# Reshaping a minibinder against an atypical Rib domain-containing protein

The target was an atypical Rib domain-containing protein from Lactobacillaceae, possibly only one domain of it. Every structure and outcome here came from computational prediction, and none was checked by experiment.

Target sequence: MVRPENDTDKTTPSVPETKVPVTDPSNLTEDEKDQVKTNVTDTNKDTLPSGSQVTVGDDGTTTVTYPDGSKDTIPGSDLVRQSTDADKTTPSVPETKVPVADPSHLTDSEKDQVKTNVTDANKDNLPSGSQITVGNDGTTTVAYPDGSKDTVPGDKVVEGKSDADNNEPKVPATR

Starting 72-residue binder: LSPRDIAIAMVENFIKNNDLDKDDKARLENFKEIFEFIHDLDKPEDEKFFMTLFMSFMKFAMQVLAEKAKKQ

This is the structural model for those sequences.
Amino acid sequence: MVRPENDTDKTTPSVPETKVPVTDPSNLTEDEKDQVKTNVTDTNKDTLPSGSQVTVGDDGTTTVTYPDGSKDTIPGSDLVRQSTDADKTTPSVPETKVPVADPSHLTDSEKDQVKTNVTDANKDNLPSGSQITVGNDGTTTVAYPDGSKDTVPGDKVVEGKSDADNNEPKVPATR
Amino acid sequence: LSPRDIAIAMVENFIKNNDLDKDDKARLENFKEIFEFIHDLDKPEDEKFFMTLFMSFMKFAMQVLAEKAKKQ
Repeated sequence: MVRPENDTDKTTPSVPETKVPVTDPSNLTEDEKDQVKTNVTDTNKDTLPSGSQVTVGDDGTTTVTYPDGSKDTIPGSDLVRQSTDADKTTPSVPETKVPVADPSHLTDSEKDQVKTNVTDANKDNLPSGSQITVGNDGTTTVAYPDGSKDTVPGDKVVEGKSDADNNEPKVPATR
Repeated sequence: LSPRDIAIAMVENFIKNNDLDKDDKARLENFKEIFEFIHDLDKPEDEKFFMTLFMSFMKFAMQVLAEKAKKQ
């Protein structure tokens, strides 16, 4: 797995599957550059020759310099993306679950209660203008104005009434 | 067509007519899904959220096009 003859002809850097979320893709912070360097290095740890250097520029463009001085580059647009409200936000899960008759098919009243609970748990925790929508199985979407979202799984916000009454394990809300 | 339906169609057309990487496509699919959540524009809060979301979509779309132009 080490290079046998030439530094560059037998080695092509692999692009990480996930991009680093950054505040400004044209002007990365040092922490953001370190994350990009880590991702490129980890993705290529088994194929890069010993002594290779990974250098990250201000726009995320990454240069791999091999021991013989030759270089490959990866465009910053393959390595970073602009961060979203979802990247910056972790919705709080309500402490109390809503007891429901059928966890796979909430009534409108049950959905309203879930929305109230999630709203109350997050009253100072979400970007201004966030919208909370509750699906049929209690899965709760927090939609942000920038077009990103987070979800809270239904089993975190509802419980079956027979489960609560009988102290039995909860059944996932599927039919 | 309502403003919501027009916005959804604009997102769909943008996805169809542009060569998008996976992250950009995922972001645009989220815009579409969130527009679909907007039931009615009867309340001022929903109208304000719709307008903010639409402006965010337009800004994002313009950024995508600007980045593609830089690579050429």

The binder sat with its second and third helices around the target's P145–D146 loop and the strands beside it. Helix 2 laid R27, F31, I34 and F37 along this surface, while helix 3 supplied F49, T52 and S56. Binder D21 and E33 formed salt bridges with target K19 and K149, respectively. A script chose the swaps, and each step was compared with the best design so far, called the reference.

## Step 1: T52E

Binder T52, in helix 3, rested against target P145. The T52E variant was predicted to be better able to bind, and it became the reference.

E52 only grazed P145, but elsewhere binder K22 gained a salt bridge with target E17, and binder F49 reached target A143. The benefit may have come indirectly, from a small shift in seating.

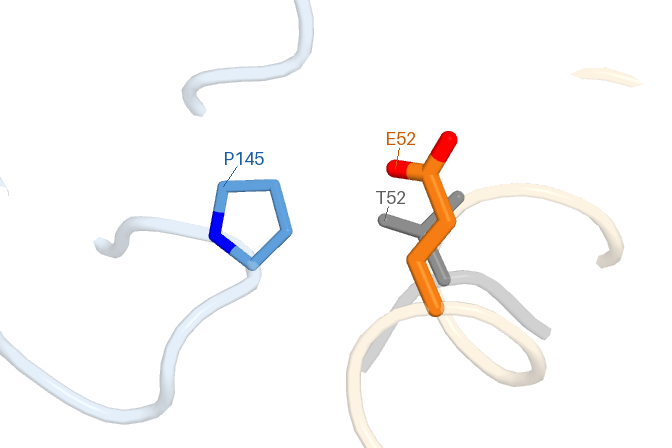
T52E beside target P145, with the old side chain in gray, the new one in orange and target residues in blue. The close-ups each come from a single predicted structure, whose polar contacts are dashed; the text goes by what most predictions agree on, which may be fewer bonds.

## Step 2: F31Y and I34A

In helix 2, F31 lay against target D146 and G147, and I34 against A143 and G147. The takeaway for this pair was that predicted binding deteriorated sharply, so the reference stayed.

The variant could not be placed reliably on the target. Tyrosine added a hydroxyl and alanine removed hydrophobic bulk, but this step could not separate their effects.

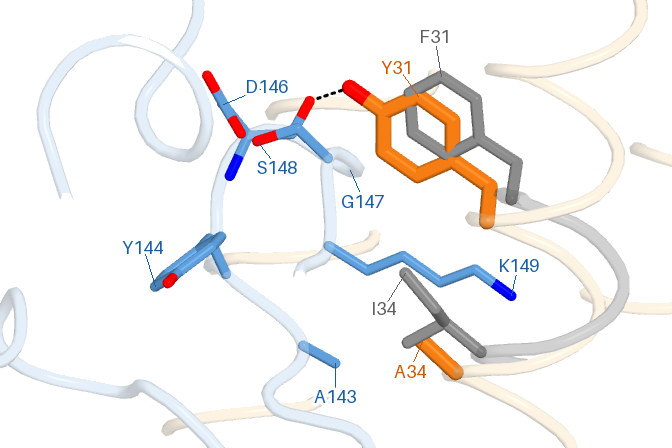
I34A and F31Y near target A143, D146 and G147.

## Step 3: D21N

D21, in a binder loop, formed a salt bridge with target K19. The swap loosened the modelled grip and was dropped.

N21 scarcely reached K19. Binder D23 also lost its contacts with that lysine, including a backbone hydrogen bond, and the K22–E17 bridge disappeared. The negative charge probably helped hold this whole edge in place.

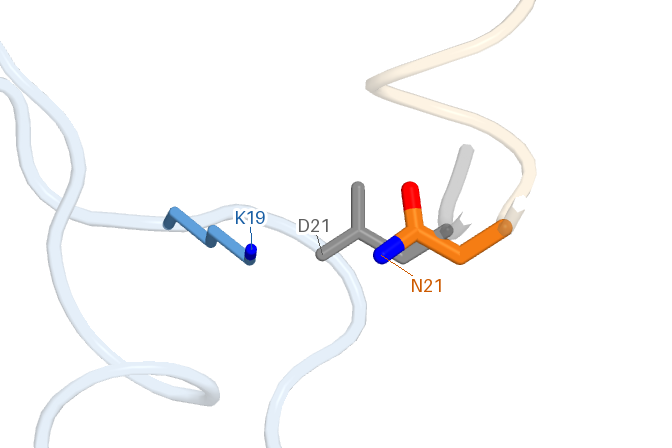
D21N beside target K19.

## Step 4: E33D

Binder E33, in helix 2, leaned on target K149 and paired with its charge. The E33D variant was expected to be about as able to bind, and the reference was unchanged.

The shorter aspartate kept the salt bridge but gave up the packing, and binder D23 lost its hydrogen bond to K19. Charge seemed to matter more here than length.

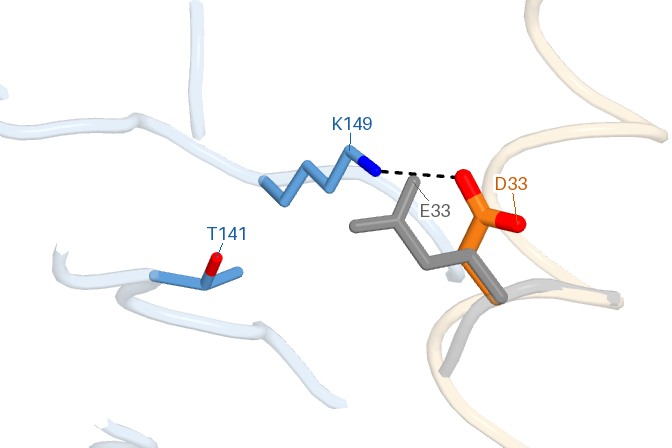
E33D near target T141 and K149.

## Step 5: F31Y

This time the swap at F31, over target D146 and G147, came alone. Predicted binding held roughly steady, and F31 was retained.

Y31 kept both contacts. It and binder S56 each gained a hydrogen bond to the D146 backbone, while the K22–E17 bridge was lost. Since tyrosine was tolerated, I34A became the likely cause of the drop in step 2.

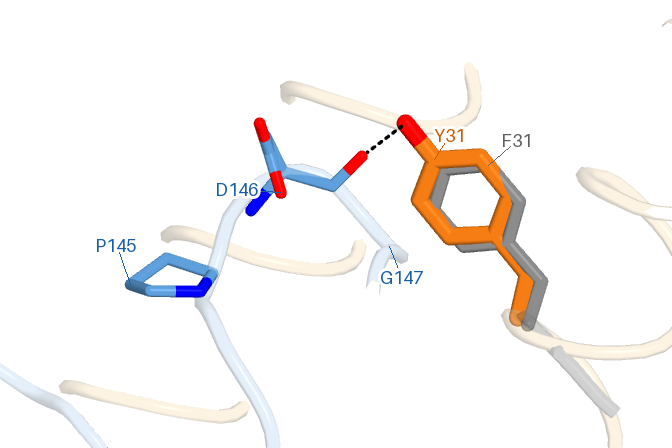
F31Y beside target P145, D146 and G147.

## Step 6: F49Y and K71R

In helix 3, F49 nestled among target G129, Q131, A143, Y144 and P145, and K71 formed a salt bridge with target D78. Together the swaps greatly loosened the computed grip, and neither was kept.

No dependable binding arrangement emerged. Arginine preserves the positive charge, so a hydroxyl crowding the F49 site seemed the likelier problem, although neither swap was isolated.

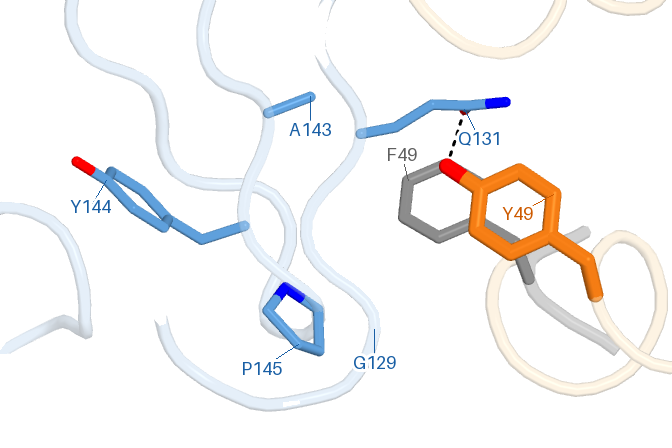
F49Y among target G129, Q131, A143, Y144 and P145.

## Step 7: I34M

Binder I34 covered target A143 and G147. The I34M variant was predicted to be far less able to bind and was set aside.

Its position on the target became uncertain. Alanine and glycine present a shallow surface close to the backbone, which may suit compact, branched isoleucine better than a longer, flexible chain or a very small one.

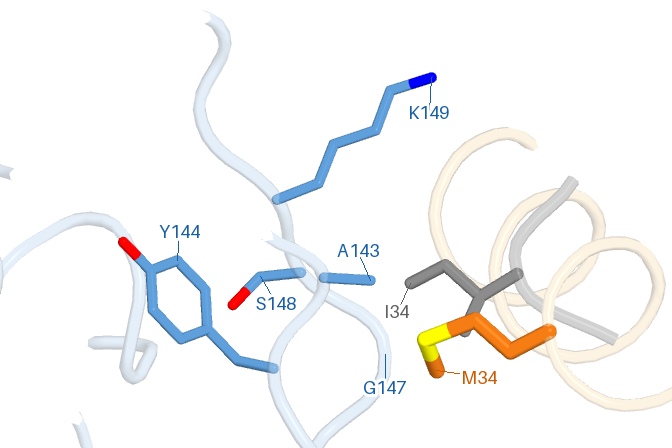
I34M near target A143, G147 and S148.

## Step 8: D24F

Binder D24, in helix 2, only brushed target K19. The takeaway for D24F was that modelled binding deteriorated, leaving the reference in place.

F24 found no lasting partner, and both the K22–E17 bridge and the D23 hydrogen bond to K19 vanished. Trading an acid for a greasy ring near this lysine may have unsettled the polar edge.

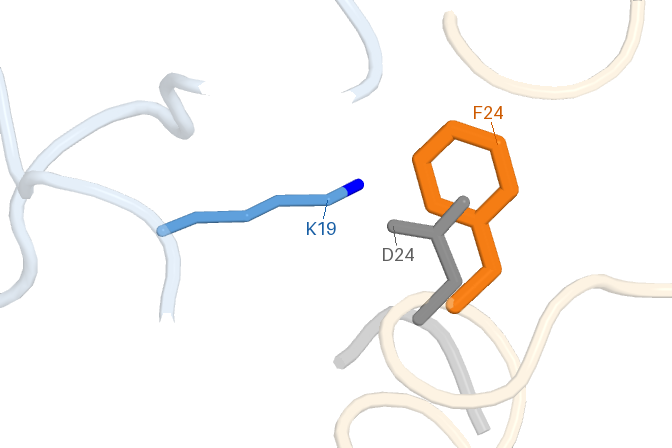
D24F near target K19.

## Step 9: E33G

Binder E33 again started from its salt bridge and packing with target K149. Glycine loosened the predicted grip severely and was not adopted.

G33 made no consistent contact. Binder F37 lost target T141, and the K22–E17 bridge and D23–K19 hydrogen bond went too. Unlike aspartate, glycine removed the charge, and its flexibility may also have weakened helix 2.

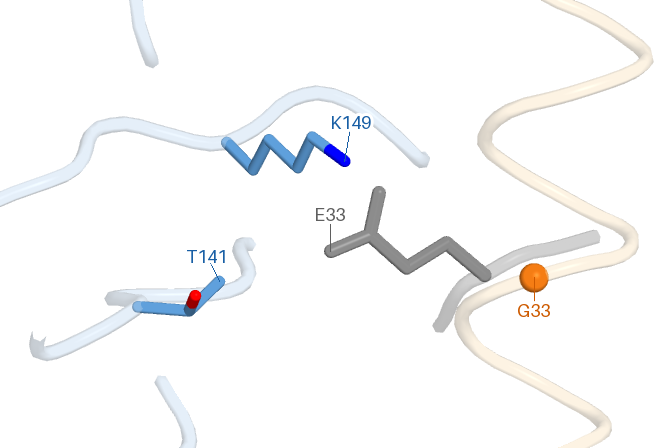
E33G near target T141 and K149.

## Step 10: E52Y

Binder E52 made only glancing contact with target P145. The E52Y variant was expected to be much less able to bind, so glutamate stayed.

The model gave no trustworthy placement. Threonine and glutamate had both fitted here, suggesting that a large, rigid ring had too little room beside the target loop.

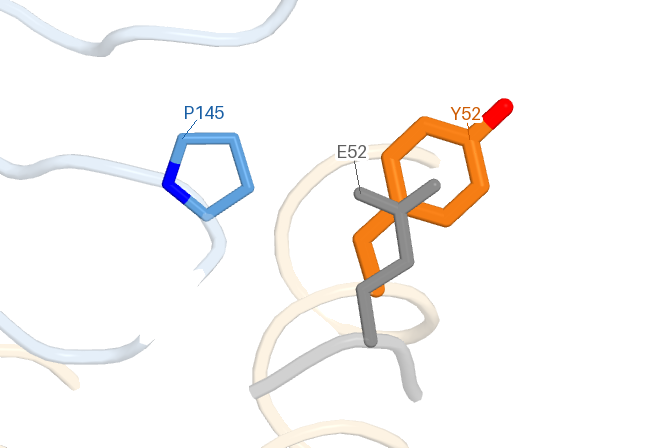
E52Y beside target P145.

## Step 11: S56N

Binder S56, in helix 3, hydrogen-bonded to the backbone of target P145 and touched D146. Predicted binding improved with S56N, which joined T52E in the new reference.

N56 made the same contacts. Its longer amide side chain may have reached the backbone at a better angle, but the contacts alone did not explain the gain.

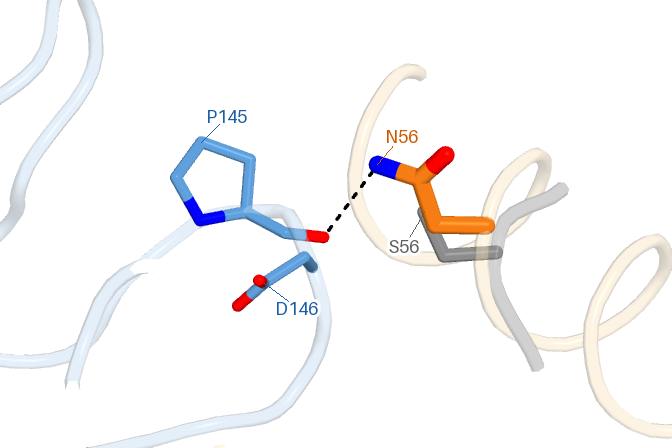
S56N beside target P145 and D146.

## Step 12: R27I and F31L

In helix 2, R27 hydrogen-bonded to the backbone of target D146, and F31 covered D146 and G147. The pair loosened the modelled grip drastically and was discarded.

The complex had no reliable arrangement. Isoleucine cannot make arginine's side-chain hydrogen bond, and leucine lacks a flat ring, so either loss or both could have been responsible.

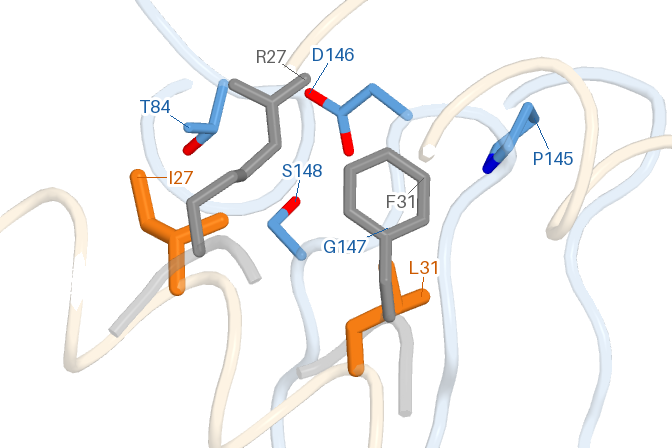
R27I and F31L near target T84, D146 and G147.

## Step 13: F37Y

Binder F37, in helix 2, rested on the target's strand residues T133 and T141. The F37Y variant was predicted to be less able to bind and was not carried forward.

Y37 still touched both threonines, so the contacts offered no clear cause. The added hydroxyl may have been awkward to accommodate.

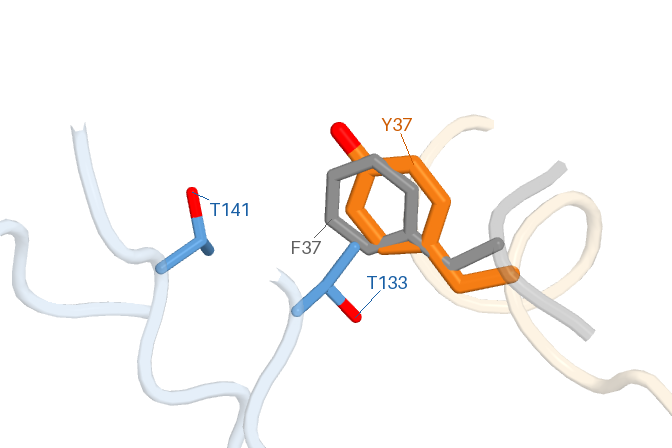
F37Y against target T133 and T141.

## Step 14: F37M and D46N

Binder F37 sat on target T133 and T141, while D46, in helix 3, just grazed target Q131. The takeaway was that computed binding improved, and both swaps entered the reference.

M37 and N46 kept the same partners. Flexible methionine may have fitted the threonines more closely, or removing the charge at 46 may have helped; neither could be credited alone.

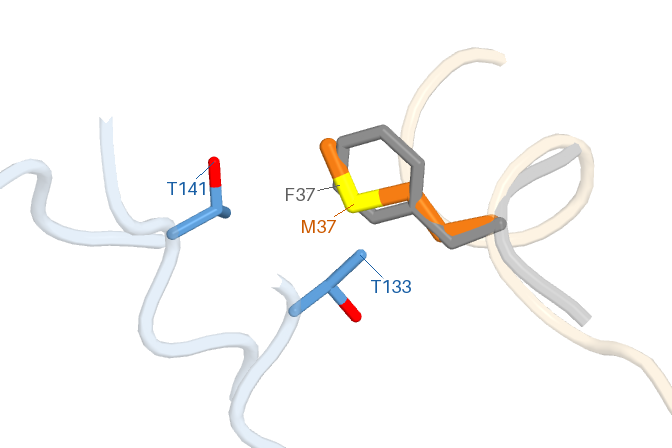
F37M against target T133 and T141.

## Step 15: F49M

Binder F49 filled the site formed by target G129, Q131, A143, Y144 and P145. Methionine loosened the predicted grip considerably, and F49 remained.

The variant could not be docked with any certainty. Hydrophobicity alone was apparently insufficient, and the ring's broad, rigid shape probably mattered.

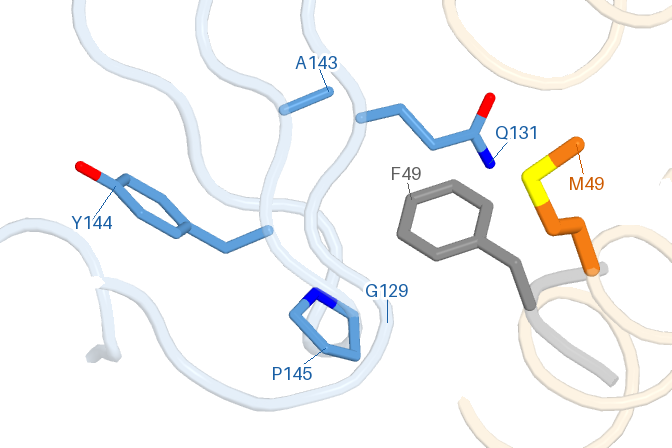
F49M among target G129, Q131, A143, Y144 and P145.

## Step 16: F49S

The same binder phenylalanine, spanning target G129, Q131 and A143 through P145, became serine. This variant was expected to be far less able to bind, and the reference stood.

Again no convincing placement appeared. Small, polar serine would presumably leave most of the site empty.

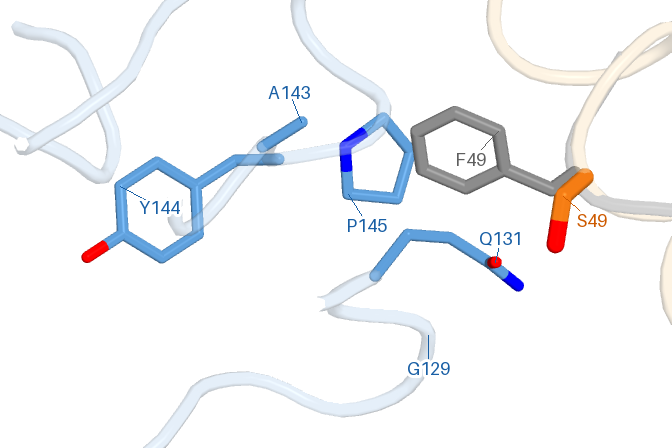
F49S laid onto the earlier design's pose, near target G129, Q131, A143, Y144 and P145.

## Step 17: E47L

Binder E47, in helix 3, had no regular contact with the target. Modelled binding held about steady with leucine, and the swap was not kept.

L47 also stayed clear of the target, which probably explained why such a large chemical change mattered so little.

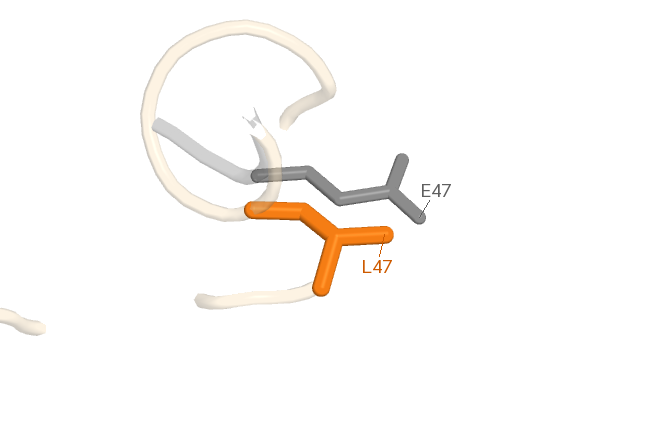
E47L, with no target residue close enough to be drawn.

## Step 18: I34M

In the current reference, binder I34 touched target S148 as well as A143 and G147. The repeated swap greatly loosened the predicted grip, so isoleucine stayed.

As in step 7, the binder's placement was unreliable. The intervening swaps had apparently not eased the need for isoleucine's shape.

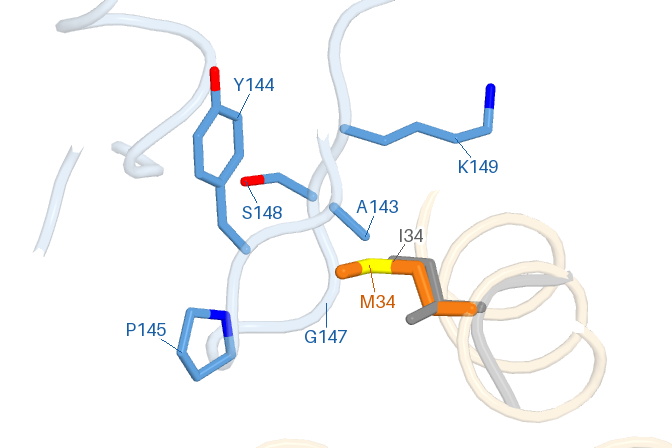
I34M laid onto the earlier design's pose, near target A143, G147 and S148.

## The final design

The best design came from step 14 and carried F37M, D46N, T52E and S56N. It was predicted to bind far better than the start, with a confidently modelled interface.

Final sequence: LSPRDIAIAMVENFIKNNDLDKDDKARLENFKEIFEMIHDLDKPENEKFFMELFMNFMKFAMQVLAEKAKKQ

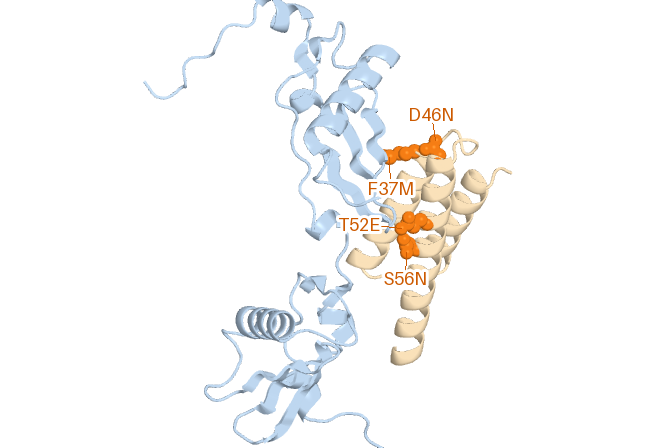
The whole final complex, with the target in pale blue, the binder in pale orange and side chains that differ from the start as orange spheres.

## What this target wants

The predictions favored a closely fitted hydrophobic core around target A143 through G147, with phenylalanine at binder position 49 and isoleucine at 34. Position 31 accepted either phenylalanine or tyrosine. Against target T133 and T141, they favored methionine at 37, tested only together with N46.

Around that core, they favored polar side chains. Asparagine at 56 reached the P145 backbone, R27 reached the D146 backbone, and glutamate suited 52 without an obvious direct reason. Acids belonged at 21, facing target K19, and at 33, facing K149, where either length served.

The predictions argued against substituting I34 or F49, placing tyrosine at 37 or 52, removing the acids at 21, 24 or 33, and replacing R27 and F31 together with aliphatic residues.